Mutating a minibinder against transcription elongation factor 1 homolog

The target is transcription elongation factor 1 homolog: MGRSKVKKVKPRKKRPLKLDKQFNCPFCSYKKSVDVKLHRSKGIGELMCLKCGVKYVNQITSLDECIDVYSEWVDKCLDANKKGCNELFFNEDLASFNNLED

Starting binder: QQLQQGGGTPRQQKYNRRLMRKLRQKEREKAVLEIQIMPKMIMIKMLMMMIMRILRRNKGHPSRRARRMIRRLMMMIMRNMMRIMMLMIELAQ

This is the structural model for those sequences.
């Protein structure tokens, strides 16, 4: 009977779903290489790829999570990737291959 | 007054927001794979154009040096295609 006095009978509180703070980098092949930090007192979200060193900083609200900063960065990377693809078709490296002699 | 779907205590609403964020993470991970595929496809197109230019300049009869360059460009194409194939398999999961 003494054991019941020390036993906690309250059900365990339901835990919220865990949200990741590390993500895949669009620029390198390493998984979970992008680390996101939220500086909520400053209203700033910051991320960096630990492998290639690319960084991104943006403003956040009190409701933003790490995935929100990452998602905005990925959207910007997609837009920049489309612009960079057009530039690659006119890259000077093509000129070096065009100088092949007979 | 506003209609609320899904019913909600503040605790349930917080749970639903986190679930939606987790689902969005999966979407962004797929978008990352698509972003990684695009420059490899463009590199393949560029390498193919280089090969065609070499062949055109040599009127289809490339020298030994030109043939070595074409083989090098072909190997670069194959590497990029293998990488794309691996990314496409991961994307399908």

All structures and binding outcomes here are computed predictions, and none has been measured.

Round 1. In the binder's first helix, Leu33 grazes target Lys31, Met49 packs against target Phe89, and Arg57 brushes target Phe97 and Asn99. What do Leu33Pro, Met49Ile and Arg57Gly do together? Prediction: The combination is deleterious, and no reliable complex emerges. Proline and glycine may both destabilize the helix.

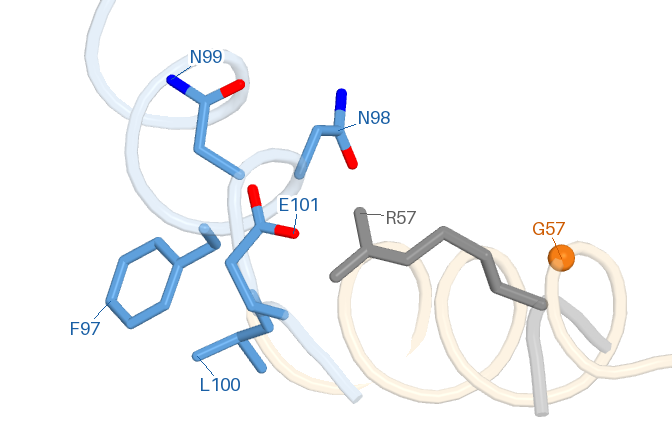
Arg57Gly, overlaid on the parent pose near target Phe97 and Asn99, with the old side chain gray, the new orange and the target blue. Throughout, dashed lines are the polar contacts of just the one model drawn; the discussion ignores those that don't recur across predictions.

Round 2. Binder Gln36 hydrogen-bonds to the backbone of target Cys25 and Cys28 and rests against Pro26. How does Gln36Met fare alongside Leu33Phe? Prediction: The pair is inferior by the score, with an uncertain pose. Methionine cannot replace the amide's hydrogen bonds, a plausible cause.

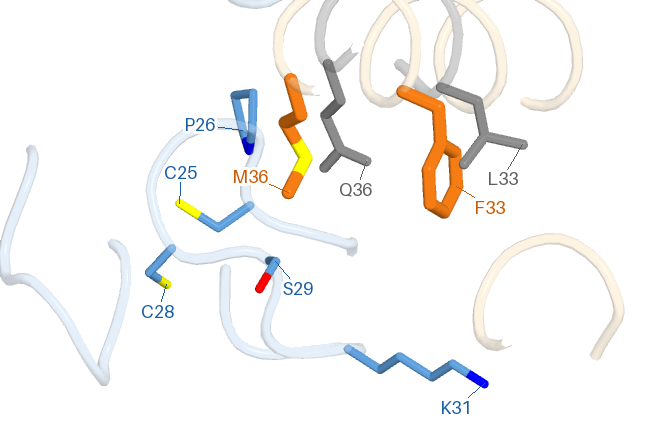
Gln36Met and Leu33Phe near target Cys25, Pro26, Cys28 and Lys31.

Round 3. Binder Tyr15 contacts target Leu17, Val32 meets target Pro26 and Val74, and Ile42 meets target Cys85 and Leu88. What follows from Tyr15Glu, Val32Glu and Ile42Leu? Prediction: The modelled interface deteriorates, leaving no dependable pose. Placing charges against nonpolar surfaces is probably costly.

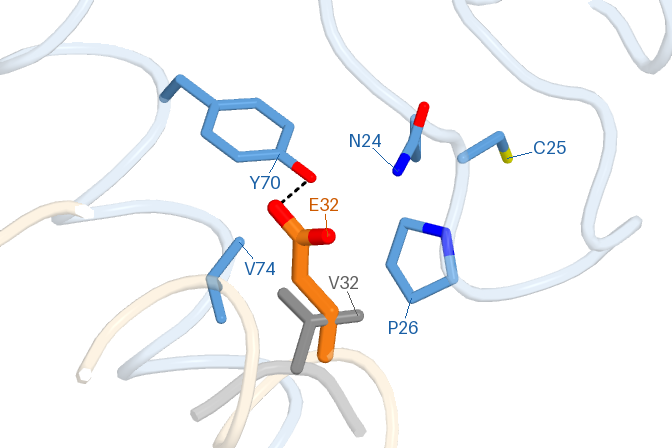
Val32Glu beside target Pro26 and Val74.

Round 4. Binder Arg18 lies against target Leu17 and Leu19, bonds to the Leu17 backbone and pairs with Glu65. Binder Met38 contacts target Cys85, and Met46 skims target Leu88. What about Arg18Pro, Met38Leu and Met46Glu? Prediction: These are deleterious together, and placement is uncertain. Proline may disrupt the helix, while glutamate suits a leucine neighbor poorly.

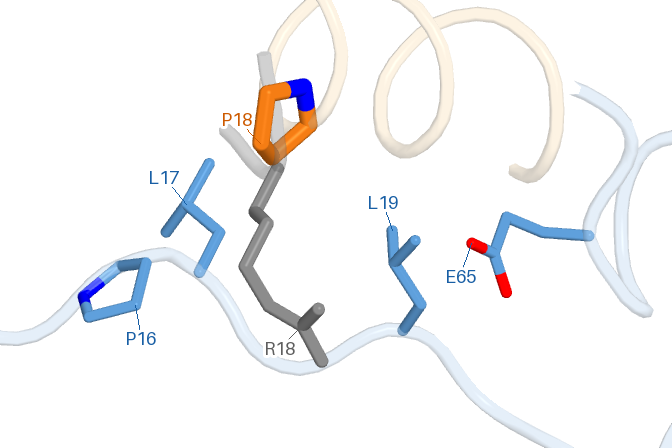
Arg18Pro near target Leu17, Leu19 and Glu65.

Round 5. Binder Arg53, in the first helix, has no consistent target partner. Does Arg53Asn matter? Prediction: It is neutral and is not kept. Asparagine also finds no lasting contact, which probably explains the tolerance.

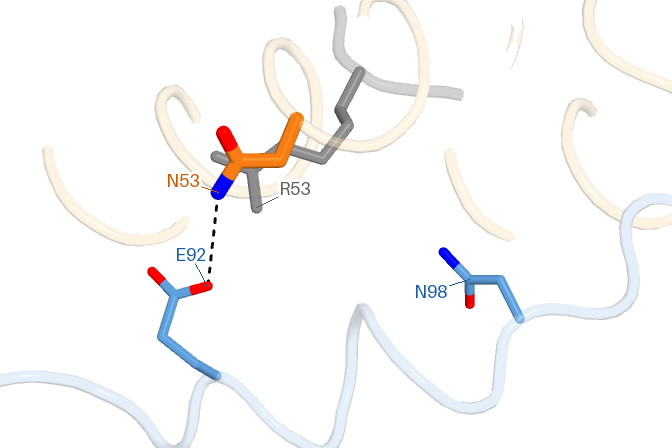
Arg53Asn with target Glu92 and Asn98.

Round 6. Binder Val32 sits against target Pro26 and Val74, while Ile42 and, marginally, Met46 reach target Leu88. How do Val32Leu, Ile42Thr and Met46Val compare? Prediction: The variant is inferior by the score and lacks a trustworthy pose. Leucine may crowd position 32, or threonine may weaken nonpolar packing.

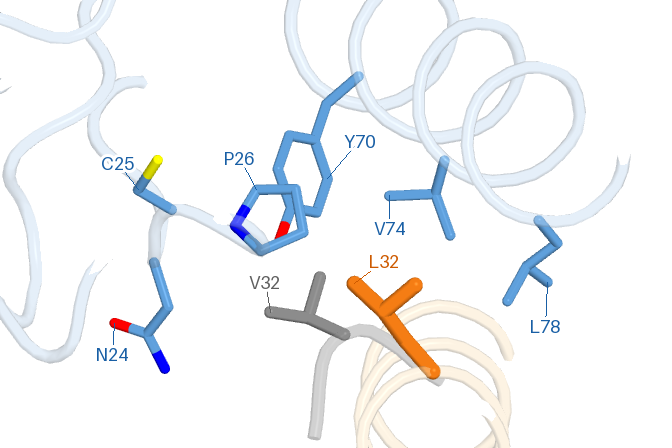
Val32Leu near target Pro26, Tyr70 and Val74.

Round 7. Binder Ile42 nestles against target Cys85 and Leu88, and Glu90, on the second helix, forms a salt bridge with target Lys31. What results from Ile42Trp and Glu90Val? Prediction: The modelled interface deteriorates, with no convincing placement. Tryptophan could be too bulky, and valine cannot sustain the charge pair.

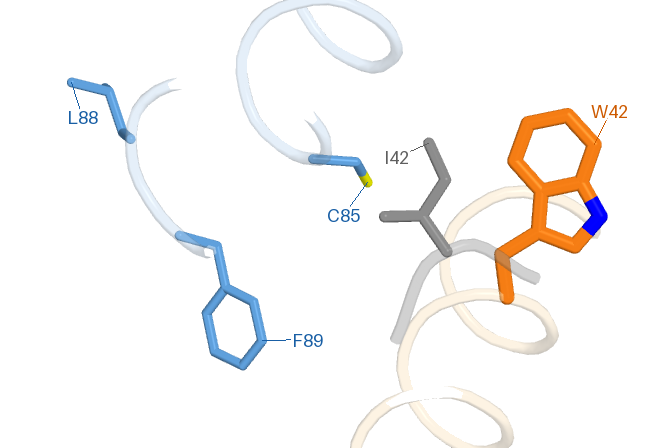
Ile42Trp beside target Cys85, Leu88 and Phe89.

Round 8. Binder Arg21 lies against target Leu19, Glu65 and Ile67, bonds to the Leu63 backbone and pairs with Asp68. Binder Arg53 and Ile54 lack steady partners. What do Arg21Tyr, Arg53Glu and Ile54Gly do? Prediction: The set is deleterious, and the pose is unreliable. Losing the charge at 21 or loosening the helix with glycine could be responsible.

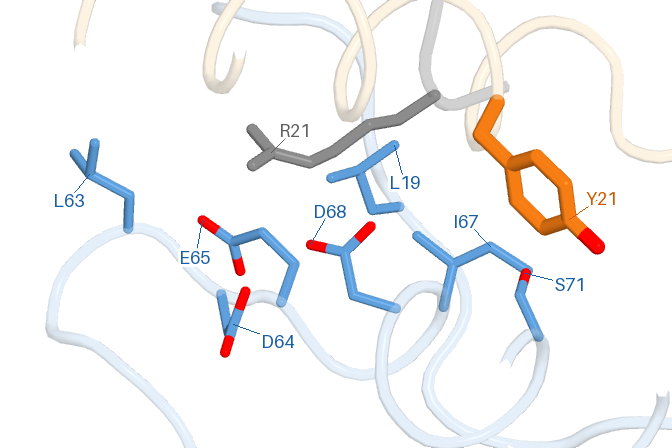
Arg21Tyr, overlaid on the parent pose near target Leu63, Glu65 and Asp68.

Round 9. Binder Arg28 contacts target Tyr70, Ser71 and Val74 and pairs with Asp75. What happens with Arg28Leu, plus Leu33Arg and Arg53Leu at positions with little or no contact? Prediction: The effect is neutral, so the starting design remains the parent sequence. Leu28 keeps the packing and adds target Ile67, while Arg33 only grazes target Asn24. Binder Arg24 takes over the Asp75 salt bridge, perhaps compensating.

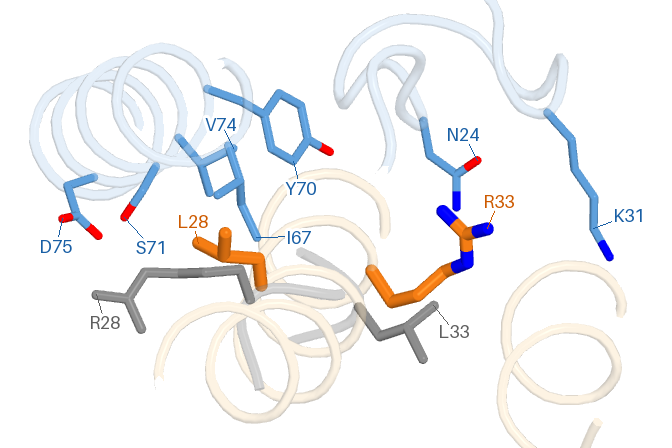
Arg28Leu and Leu33Arg near target Asn24, Tyr70, Val74 and Asp75.

Round 10. Binder Pro39, within the first helix, makes only glancing contact with target Asn81. What does Pro39Arg do? Prediction: The modelled interface improves greatly, and this becomes the parent sequence. Arg39 packs against target Phe27. Its long side chain suits an aromatic neighbor, and removing proline probably also steadies the helix.

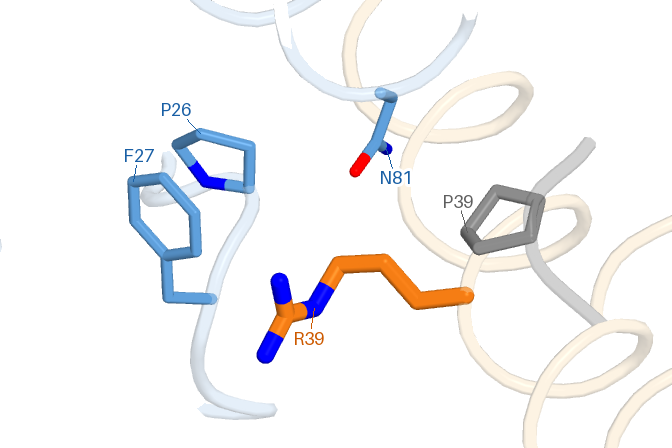
Pro39Arg near target Pro26, Phe27 and Asn81.

Round 11. In this parent, binder Arg18 contacts target Leu17 and Leu19, Met38 meets target Asn81, and Gln5, in a loop, has no regular partner. How do Gln5Leu, Arg18Lys and Met38Leu fare? Prediction: They are beneficial together, and all carry forward. Lys18 keeps the packing without the backbone hydrogen bond, and Leu5 stays unengaged. Leu38 spans target Asn81, Lys82 and Cys85, a possible source of the gain, though no mutation is isolated.

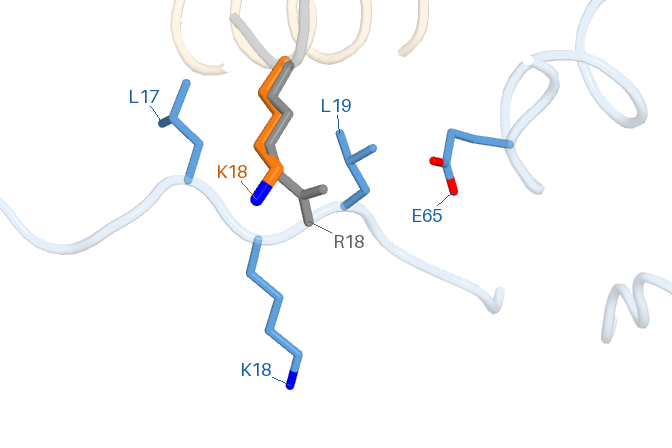
Arg18Lys beside target Leu17 and Leu19.

Round 12. Binder Arg28 now contacts target Ser71 and Val74 and pairs with Asp75, while Ala31 scarcely reaches target Val74 and Leu78. What comes of Arg28Ala and Ala31Met? Prediction: The pair is superior by the score and joins the parent sequence. Ala28 rests on target Tyr70, and Met31 covers target Val74, Asp75 and Leu78. The added packing may outweigh the lost salt bridge.

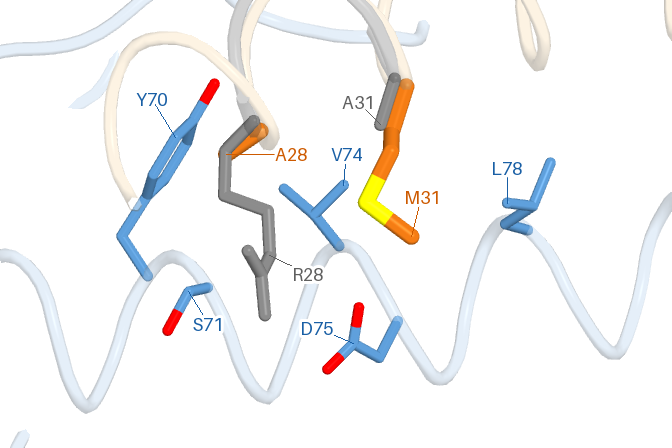
Arg28Ala and Ala31Met along target Tyr70, Val74, Asp75 and Leu78.

Round 13. Binder Met31, Leu38 and Arg39 together cover target Phe27 and helical residues between Val74 and Cys85. What do the reversions Met31Ala, Leu38Met and Arg39Pro do? Prediction: They are strongly deleterious. Ala31 hardly reaches the target, Met38 retains only Cys85, and Pro39 has no stable partner. Thinner packing and the returning proline likely both contribute.

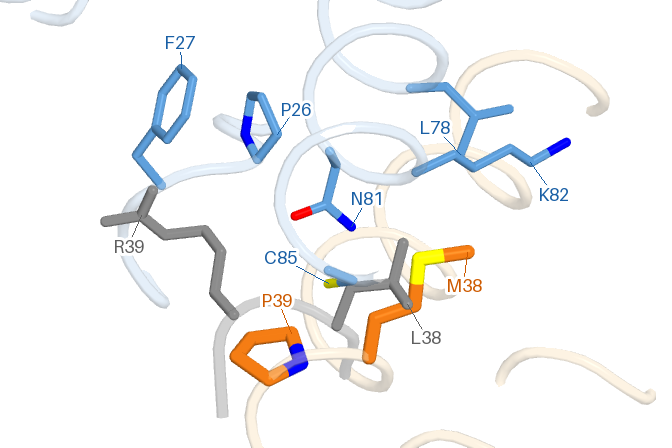
Leu38Met and Arg39Pro near target Phe27, Asn81, Lys82 and Cys85.

Round 14. Binder Met31 lies across target Val74, Asp75 and Leu78. How does Met31Arg compare? Prediction: It is neutral, and methionine stays. Arg31 keeps Leu78 and forms a salt bridge with Asp75, which may offset losing Val74 and some contacts elsewhere.

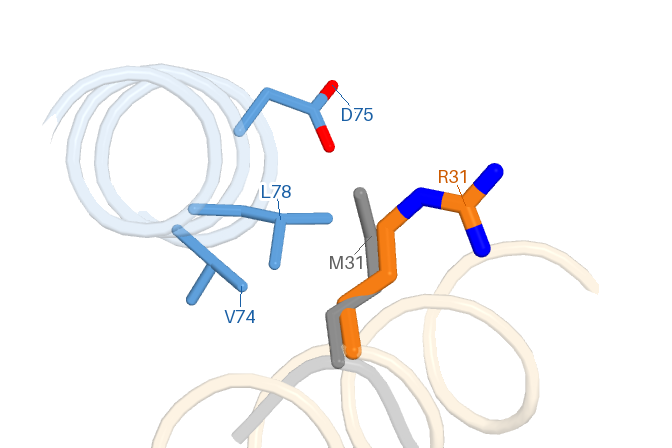
Met31Arg beside target Val74, Asp75 and Leu78.

Round 15. Binder Leu38 contacts target Asn81, Lys82 and Cys85, and Glu90 pairs with target Lys31. What follows from Leu38Glu and Glu90Leu? Prediction: The modelled interface deteriorates. Glu38 only skims Asn81 and Lys82, forming no salt bridge, and Leu90 loses contact. Either loss could account for the decline.

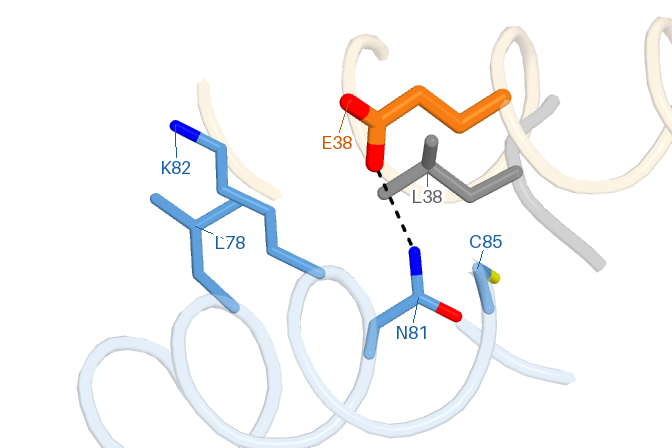
Leu38Glu near target Asn81, Lys82 and Cys85.

Round 16. Binder Leu19 touches target Leu17, Arg21 bonds to target Leu63 and Asp68, and Arg56 has no steady partner. What do Leu19His, Arg21Phe and Arg56Lys do? Prediction: The variant is far inferior by the score. His19 retains Leu17, and Lys56 remains unengaged. Phe21 still packs against target Leu19, Glu65 and Ile67 but loses the hydrogen bond and salt bridge, the likeliest cause.

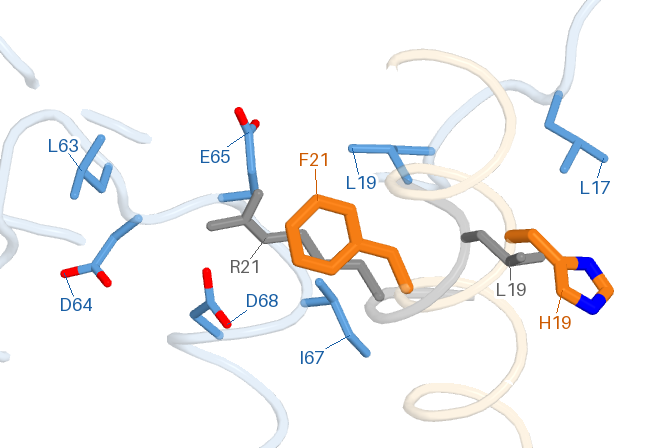
Arg21Phe and Leu19His near target Leu17, Leu63 and Asp68.

The best design comes from round 12 and carries Gln5Leu, Arg18Lys, Arg28Ala, Ala31Met, Met38Leu and Pro39Arg. Its interface is confidently modelled and predicted to be far superior to the starting one.

Final binder: QQLQLGGGTPRQQKYNRKLMRKLRQKEAEKMVLEIQILRKMIMIKMLMMMIMRILRRNKGHPSRRARRMIRRLMMMIMRNMMRIMMLMIELAQ

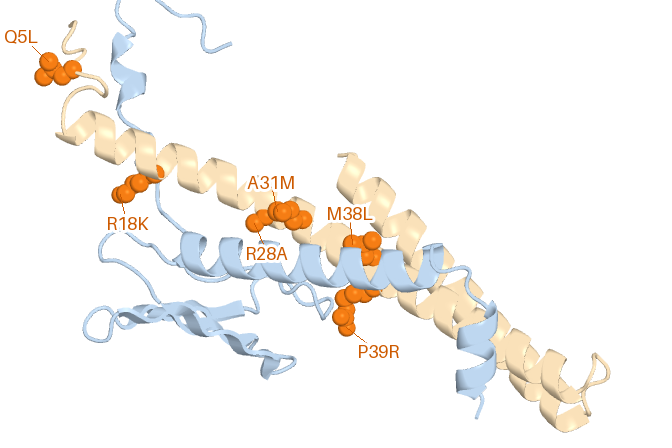
The final complex, with the target pale blue, the binder pale orange and mutated side chains as orange spheres.

The predictions favor a long binder helix with a largely nonpolar contact face: compact Val32 against target Pro26 and Val74, a long methionine or arginine at 31 over target Leu78, and Leu38 and Ile42 around target Cys85. Arginine at 39, facing target Phe27, has the clearest individual support, while position 28 can do without its charge.

They also favor keeping polar anchors: binder Arg21 at target Leu63 and Asp68, Gln36 at the backbone of target Cys25 and Cys28, and Glu90 at target Lys31. They disfavor proline or glycine within the helix, glutamate at nonpolar contacts, and aromatic replacements at 21 or 42. Most of these preferences rest on combined mutations, so individual contributions remain uncertain.